# Side chains at the interface of a minibinder and an Aeromonas anti-anti-sigma factor

The target is an anti-anti-sigma factor from Aeromonas, or possibly one domain of it.

Target sequence: MESMTYTLNDIQVVVLENEFDAMAVSELRPLFETLSTHPGDILADISDVHFIDSSGIGALVFLYKRLIMNGHQMALVCGPGQPHDLLEMLHIDRVIPCHESLKAYMRSRGMMAAAS

Starting design, a 72-residue minibinder: SNPNSFSTQEIKELLEKYPELEKLVLKILDEKDNEIIKGYLKQEEKAAESMKDEREAEVAFAILGIFADFVN

Predicted structure:
């Protein structure tokens, strides 16, 4: 599946979409290896992912563990749906903070001005 | 139902029935040492192999697979 990256201040954002499964993980492994050495925090925006399997979850946990080893944080943007339910059942949301939207994430980081 | 996908309800029920498996998942998530993680994965594998219910064992193996792939 296609992916996109951009920077939000010092935060590297990776946007995933559609299905984040074994095939997608195989295609995105070089990107994830690069992200794992990023000298800053990472946000994985999976709000447009409709399906994730064990390989996809494993890739997210891999990235998380490498980032915390380097002293950086990782978070997710994940709305209601199959990926969120799976993350909750596996308790991954206890170690990787999950936000319902990019706006919610930015608010949690103090990156938004007061209302409007 | 997708044969490579387990329902969130099945995972929830399994972890409620086997709280030691849930503890192993949490230990794996918090651990950084690959050799220690491999030890937890072996414990989970033995637990899954000993389950009488074939479907429960399949769900337990699916959970194991999530973490085994990133340890190399």

The site is mostly helical. One stretch of the target presents Ser54, Ile57, Gly58, Val61, Phe62 and Lys65. Another presents Asp85, Leu86, Met89, Leu90, Ile92, Arg94 and Val95, with His91 in a loop among them. The starting binder meets the first stretch mainly with helix 4, and the second mainly with helices 1 and 2.

Every structure and outcome here reflects how a structure prediction model sees the interface, and none is a laboratory measurement. Each variant makes one mutation in the best design so far and is compared with that design.

## 1. Thr8→Val

Thr8→Val, in binder helix 1, makes the design far more likely to bind, by the model. The threonine rests against target Asp85 and Met89. Valine keeps both neighbours and adds Leu86, while elsewhere binder Asp69 comes into contact with target Phe62.

Threonine and valine have nearly the same shape, but valine has a methyl group in place of the hydroxyl. A fully nonpolar side chain probably suits the leucine and methionine here better, since burying a hydroxyl without a partner is costly. Val8 is carried forward.

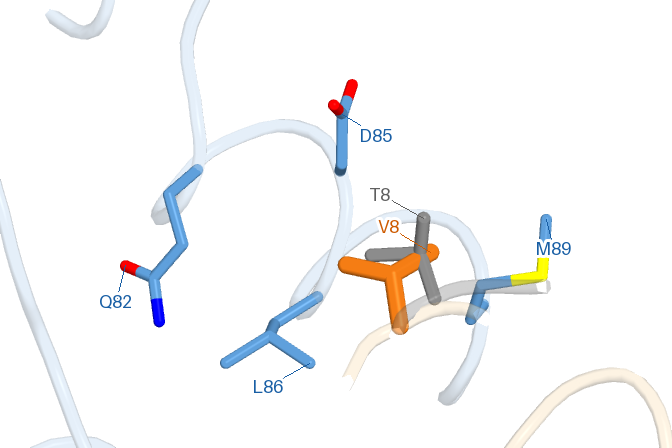
Thr8→Val, with the old side chain in gray, the new one in orange, and target Gln82, Asp85, Leu86 and Met89 in blue. The close-ups each come from a single predicted structure, whose polar contacts are dashed; the description keeps to bonds found in a majority of the models.

## 2. Leu26→Tyr

With Leu26→Tyr in helix 2, the model finds binding far less likely. Leucine lies against target His91 and Arg94. Tyrosine does the same and adds a hydrogen bond to His91, so the contacts do not explain the drop. The larger, rigid ring may fit poorly, and an extra hydrogen bond is no guarantee of a better interface. Leu26 stays.

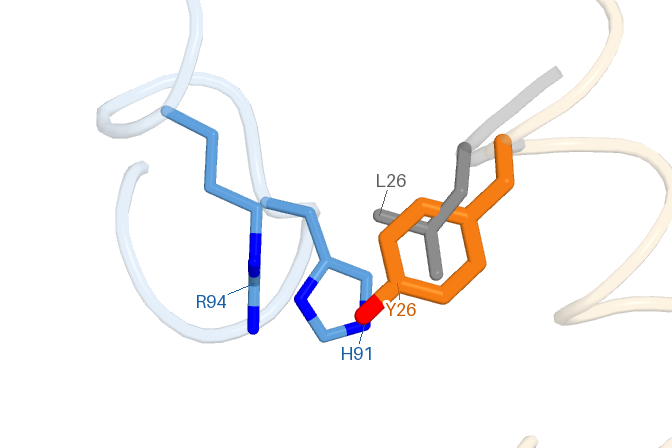
Leu26→Tyr beside target His91 and Arg94.

## 3. Asp69→Arg

Asp69→Arg, in helix 4, gives a variant predicted to be far more likely to bind. Aspartate touches only target Phe62, whereas arginine extends across Gly58, Val61 and Phe62. Binder Phe67 also gains contact with target Leu90, and binder Phe70 forms a backbone hydrogen bond with target Lys65. In exchange, binder Val8 parts from target Met89, and binder Leu29 from target Ile92.

Aspartate holds its charge close to the backbone, which is awkward beside a nonpolar patch. Arginine's methylene groups can plausibly cover the patch while its charged tip stays near water. Arg69 joins Val8 in the best design so far.

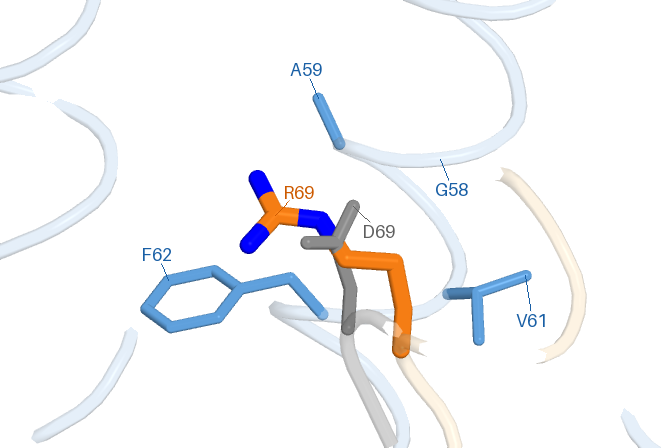
Asp69→Arg with target Gly58, Ala59, Val61 and Phe62.

## 4. Ile66→Leu

The model rates Ile66→Leu, also in helix 4, as far less likely to bind. Both side chains contact target Ser54 and Ile57, and the differences appear elsewhere. Binder Asn4 loses its backbone hydrogen bonding with target Ser54, and binder Phe67 leaves target Ile92, although binder Val8 regains target Met89.

Isoleucine branches at the beta carbon, next to the backbone, while leucine branches one carbon further out. That change of shape may disturb how neighbouring parts of the binder sit on the target. Ile66 is retained.

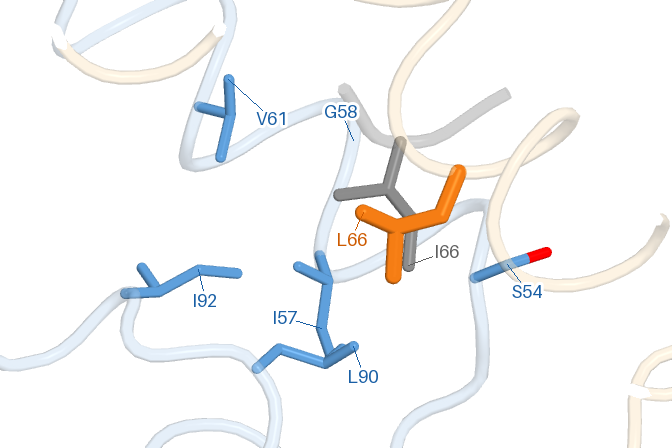
Ile66→Leu among target Ser54, Ile57, Gly58, Val61, Leu90 and Ile92.

## 5. Ser5→Arg

Ser5→Arg, in the binder's N-terminal loop, leaves the predicted likelihood of binding about the same. Serine only grazes target Phe51 and Asp53. Arginine lies against Phe51 and forms salt bridges with target Glu19 and Asp21, and binder Asn4 adds a hydrogen bond to target Ser54. The new charge pairs may bring little because water competes for them and a flexible side chain must be held still. Ser5 remains.

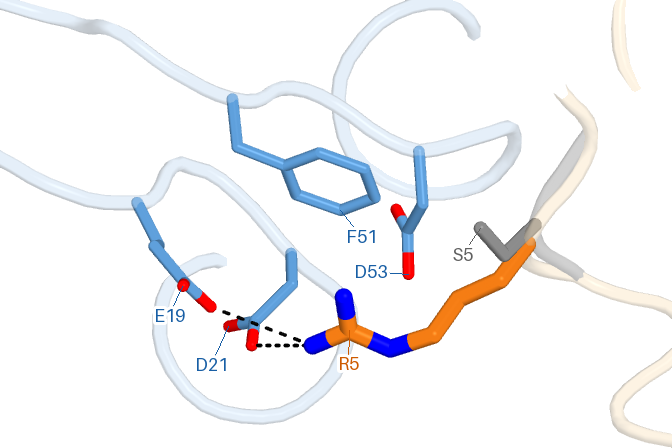
Ser5→Arg near target Glu19, Asp21, Phe51 and Asp53.

## 6. Ile63→Val

After Ile63→Val in helix 4, the design is about as likely to bind as before, by the model. Valine is one carbon smaller but still reaches target Leu90, as isoleucine does. The extra carbon therefore seems dispensable. With no gain from removing it, the design keeps Ile63.

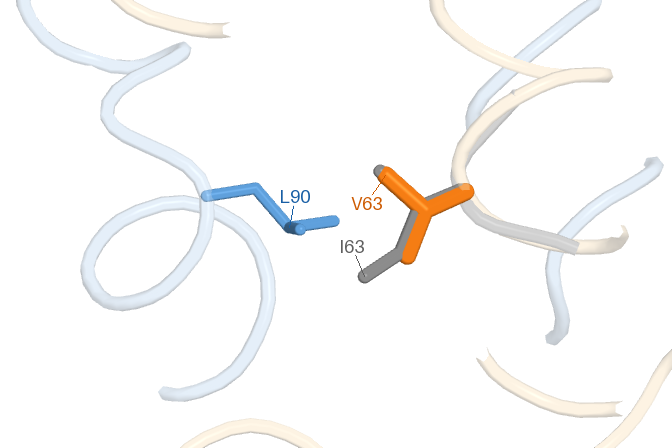
Ile63→Val next to target Leu90.

## 7. Leu15→Phe

Leu15→Phe, in helix 1, makes binding more likely in the model's view. Leucine only brushes target Met89, and phenylalanine makes similarly light contact with Met89 and Leu90. Firmer contacts appear nearby, between binder Phe6 and target Leu90 and between binder Val8 and target Met89.

The benefit may thus be indirect, with the larger ring filling space at the edge of the interface and settling helix 1 and the preceding loop against the target. Phe15 is carried forward with Val8 and Arg69.

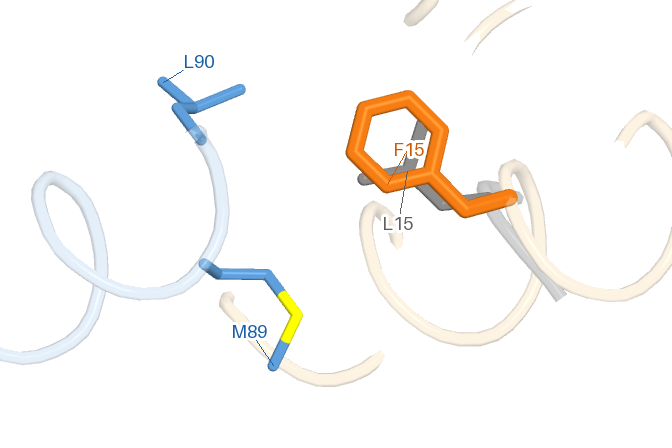
Leu15→Phe with target Met89 and Leu90.

## 8. Phe70→Val

The variant carrying Phe70→Val in helix 4 is predicted to be less likely to bind. Phenylalanine spans target Val61, Tyr64 and Val95 and has a backbone hydrogen bond with Lys65. Valine touches just Val61 and Lys65, without that bond. Binder Phe67 also loses target Leu90 and Ile92, and binder Arg69 loses target Val61.

Binder Phe6, Phe15 and Ile28 pick up contacts, but these apparently fail to compensate. The ring probably bridges the two stretches of the site in a way that a short side chain cannot. Phe70 stays.

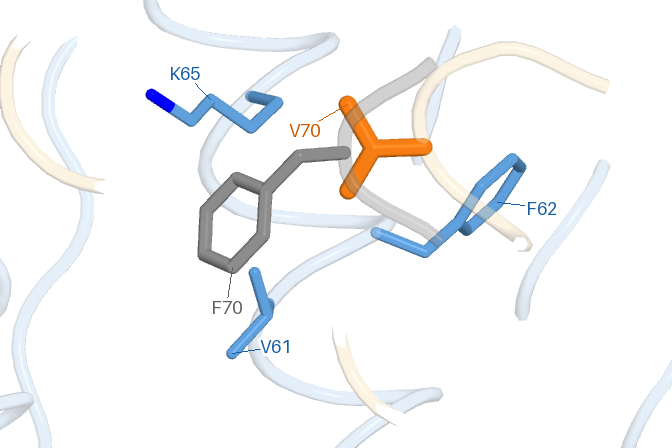
Phe70→Val with target Val61, Phe62 and Lys65, the old binder laid onto the new pose.

## 9. Asn72→Tyr

Asn72→Tyr, at the binder's C-terminus, makes no clear difference to the modelled chance of binding. Asparagine rests on target Met69, while tyrosine merely skims Arg66. Binder Asn34 gains a hydrogen bond to target Lys65, and binder Phe70 loses touch with target Val95. The ring seems to find no useful surface from the end of the chain, and the mutation is not kept.

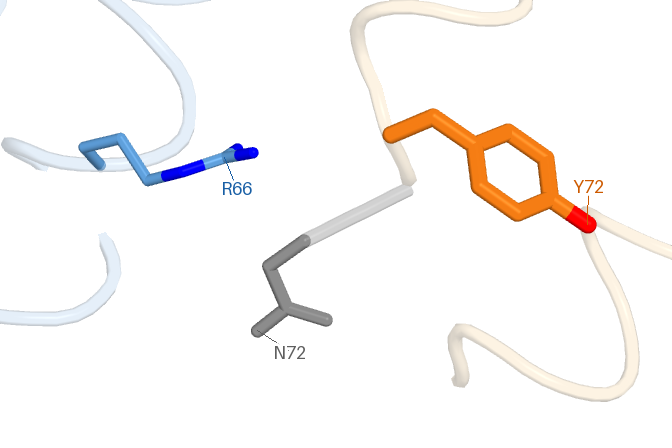
Asn72→Tyr near target Arg66, with the old binder superimposed on the new pose.

## 10. Arg69→Trp

Binding becomes less likely, by the model, with Arg69→Trp in helix 4. Arginine covers target Gly58, Val61 and Phe62. Tryptophan keeps Gly58 and Phe62 but trades Val61 for Val25 and Ala59. Binder Phe6, Asn34 and Ile66 gain contacts, while binder Phe67, Phe70 and Asn72 lose target Leu90, Val95 and Met69, respectively.

Although the patch is nonpolar, a broad, rigid ring may shift helix 4 where a slender, flexible chain fits easily. Arg69 is retained.

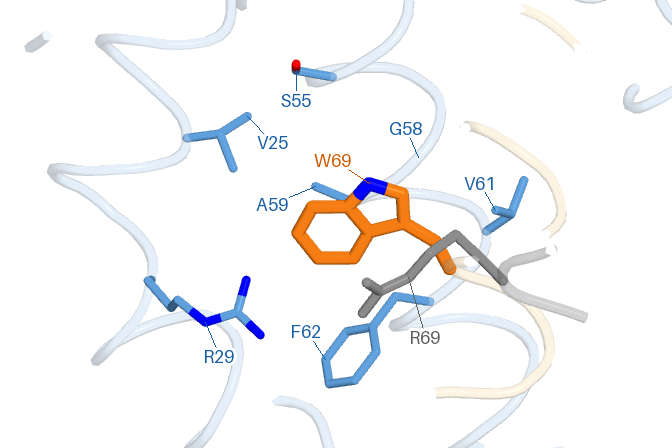
Arg69→Trp among target residues including Val25, Gly58, Ala59, Val61 and Phe62.

## 11. Asn4→Met

Asn4→Met, in the N-terminal loop, is predicted to be about as likely to bind as the best design so far. Both residues form the same backbone hydrogen bonds with target Ser54, and methionine adds contact with Ser55. An interaction made through the main chain can survive a change of side chain, which probably explains the tolerance. Asn4 remains.

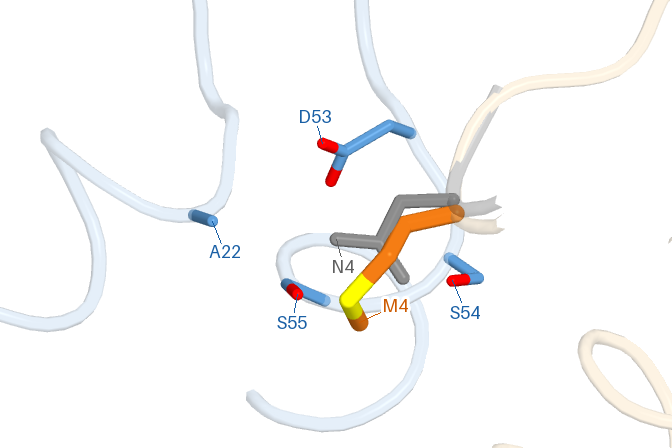
Asn4→Met beside target Ala22, Asp53, Ser54 and Ser55.

## 12. Ile66→Val

For Ile66→Val in helix 4, the model's assessment is essentially unchanged. Valine keeps isoleucine's contacts with target Ser54 and Ile57. Binder Phe6 gains target Ile57 and binder Asn34 bonds to target Lys65, while binder Asn72 leaves target Met69.

Compare this with leucine in variant 4. Leucine preserves isoleucine's size and fares far worse, whereas valine preserves its beta branching and is tolerated. Shape near the backbone thus appears to matter more than volume. The design keeps Ile66.

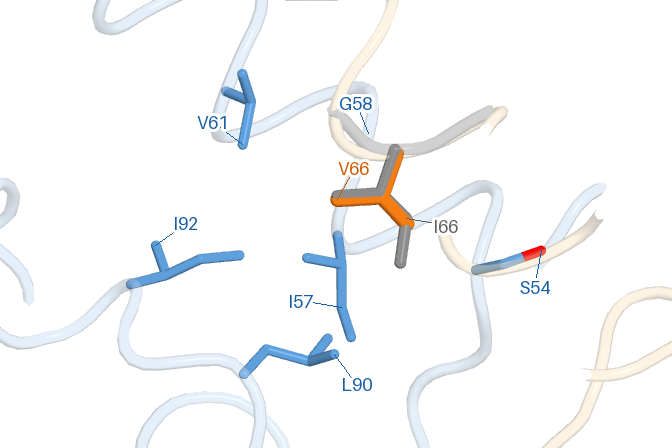
Ile66→Val among target Ser54, Ile57, Gly58, Val61, Leu90 and Ile92.

## 13. Ile11→Ala

Ile11→Ala, in helix 1, leaves the design about equally likely to bind, by the model. Isoleucine lies against target Met89 and Leu90, while alanine scarcely reaches Met89. Binder Phe15 now settles onto both target residues, which may make up for the missing bulk. Binder Asn34 also bonds to target Lys65, and binder Phe6 and Asn72 lose target Ser54 and Met69, respectively. Ile11 stays.

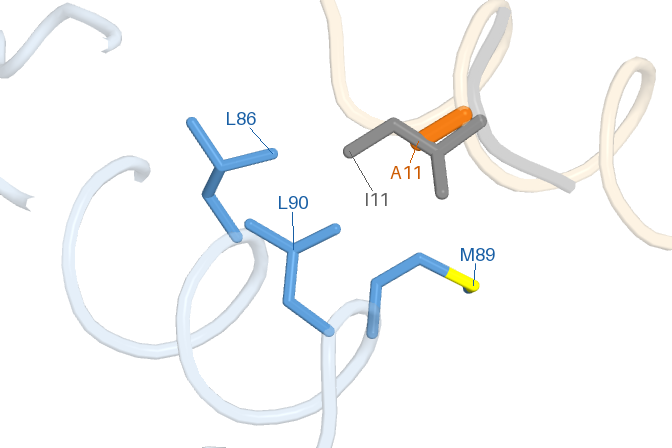
Ile11→Ala with target Leu86, Met89 and Leu90.

## 14. Ser7→Met

The predicted chance of binding holds steady with Ser7→Met, in the loop just before helix 1. Either residue makes only glancing contact with target Leu86, so the longer side chain apparently finds nothing more to cover. Binder Asn34 gains its bond to target Lys65, while binder Phe70 and Asn72 lose target Val95 and Met69, respectively. The mutation is not carried forward.

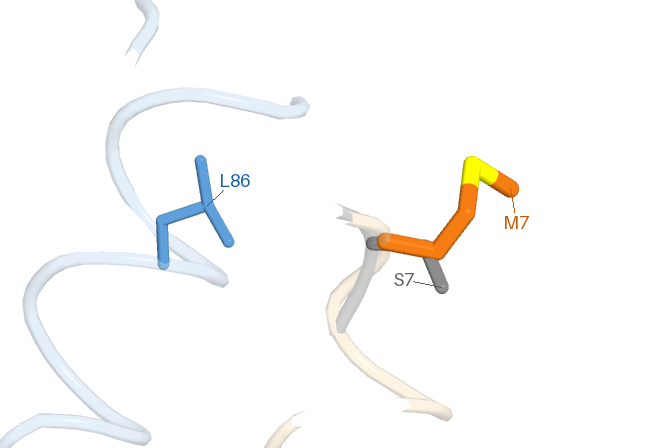
Ser7→Met near target Leu86.

## 15. Glu54→Lys

Glu54→Lys reverses a charge in binder helix 4, and the model finds binding about as likely as before. Neither side chain has a lasting contact with the target, and the only contact to change is the loss of that between binder Asn72 and target Met69. The position is probably too far from the interface for its charge to matter. Binder Glu54 is retained.

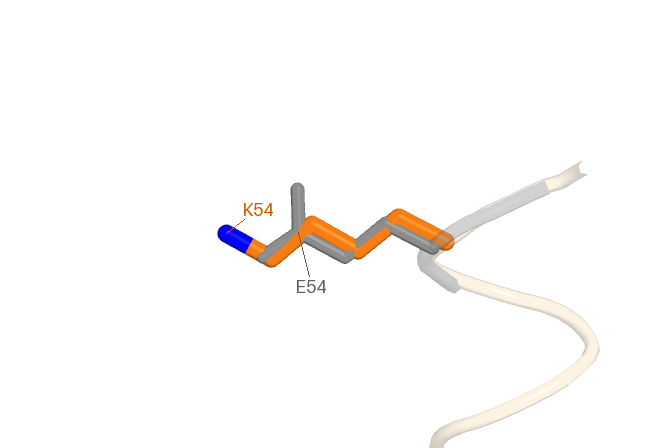
Glu54→Lys on the binder, with no target residue close enough to be drawn.

## 16. Arg69→Glu

Arg69→Glu, another charge reversal in helix 4, has little effect on the modelled likelihood of binding. Glutamate covers target Gly58, Val61 and Phe62, just as arginine does.

This sharpens the lesson of variant 3. If a negative residue serves about as well as a positive one, arginine's advantage over aspartate is unlikely to come from the sign of its charge. Glutamate's one extra methylene over aspartate seems to give enough reach, without the bulk of tryptophan. Arg69 remains.

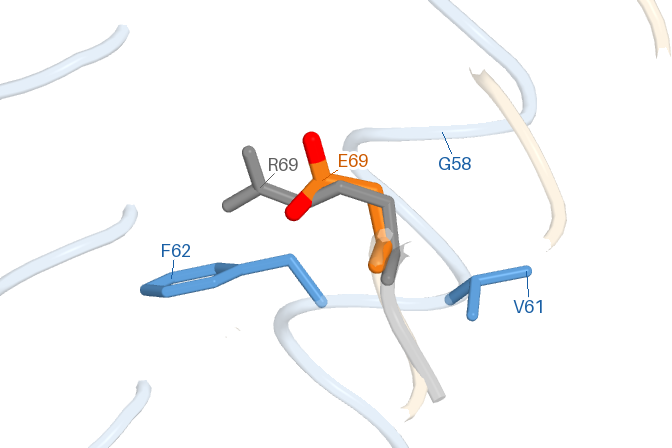
Arg69→Glu with target Gly58, Val61 and Phe62.

## 17. Asn72→Glu

With Asn72→Glu at the C-terminus, the prediction is about level with the best design so far. Like tyrosine before it, glutamate gives up target Met69 and only grazes Arg66, forming no salt bridge. Binder Asn34 again bonds to target Lys65, and binder Phe70 loses target Val95. Similar outcomes for an amide, a ring and an acid suggest that this position contributes little. Asn72 stays.

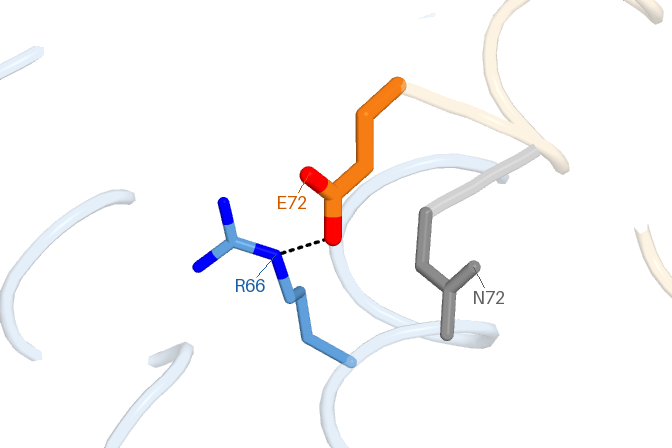
Asn72→Glu near target Arg66, with the old binder overlaid on the new pose.

## 18. Asn34→Asp

Asn34→Asp, in helix 3, makes the design neither clearly more nor less likely to bind, by the model. Asparagine has no consistent target contact in the best design so far, whereas aspartate forms a salt bridge with target Lys65. As in variant 5, the attraction may do little more than repay the cost of drawing charged groups away from water. Asn34 is kept.

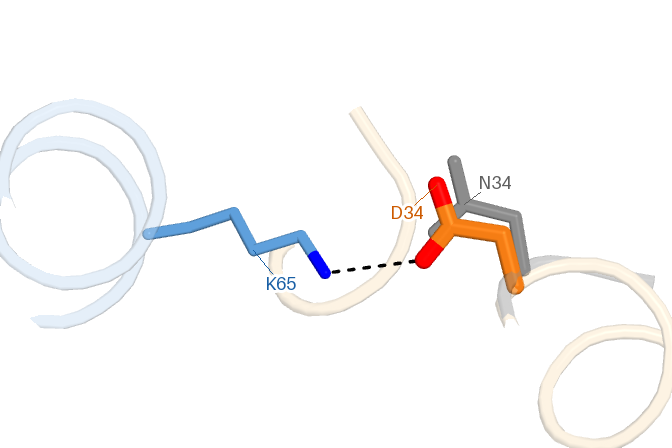
Asn34→Asp beside target Lys65.

## 19. Phe6→Leu

Phe6→Leu, in the N-terminal loop, leaves the predicted likelihood of binding much as it was. Phenylalanine rests against target Ser54, Leu86 and Leu90, while leucine only brushes Ser54, Gln82 and Leu86. Binder Asn4 gains a hydrogen bond to target Ser55. That bond may offset the looser packing, or the ring may add little in the first place. Phe6 is retained.

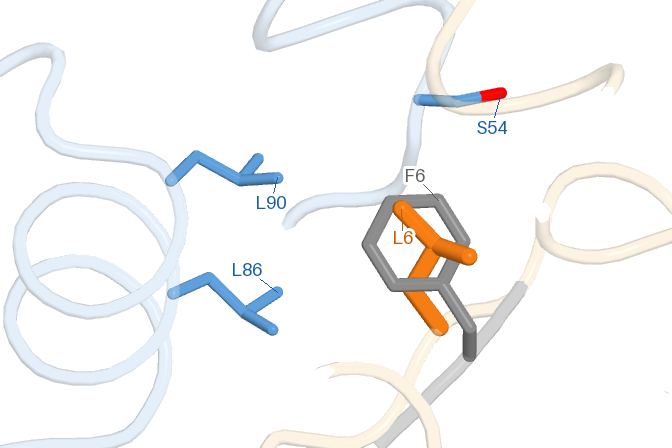
Phe6→Leu with target Ser54, Leu86 and Leu90.

## The best design overall

The best design of the series is variant 7, which carries Thr8→Val/Leu15→Phe/Asp69→Arg. By the model it is far more likely to bind than the starting design, and its interface is predicted with confidence.

Final sequence: SNPNSFSVQEIKELFEKYPELEKLVLKILDEKDNEIIKGYLKQEEKAAESMKDEREAEVAFAILGIFARFVN

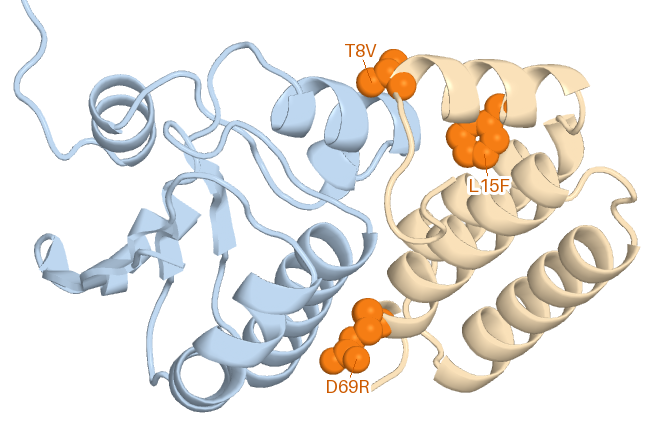
The whole final complex, with the target in pale blue, the binder in pale orange, and the side chains changed by Thr8→Val/Leu15→Phe/Asp69→Arg as orange spheres.

## What this target wants from a binder

The predictions favor well-fitted nonpolar contact across both stretches of the site. Along the target helix from Ser54 to Lys65, binder helix 4 does best with a beta-branched isoleucine or valine at position 66, a long, flexible side chain of either charge at 69, and a large ring such as phenylalanine at 70.

Around target Leu86, Met89 and Leu90, they favor valine over threonine at binder position 8 and phenylalanine over leucine at 15. Binder positions 6, 11 and 63 also meet this patch, but each tolerates a smaller nonpolar residue when changed alone. Beside target His91 and Arg94, leucine is preferred at binder position 26. Binder Glu22, Leu29 and Phe67 contribute contacts nearby, though no variant tests them.

The choices to avoid, by the model, are tyrosine at binder position 26, leucine at 66, a short aspartate or bulky tryptophan at 69, and a small valine at 70. Added salt bridges at the rim and mutations near the chain ends bring no predicted gain. What the predictions reward is the right shape and reach over the target's nonpolar surface.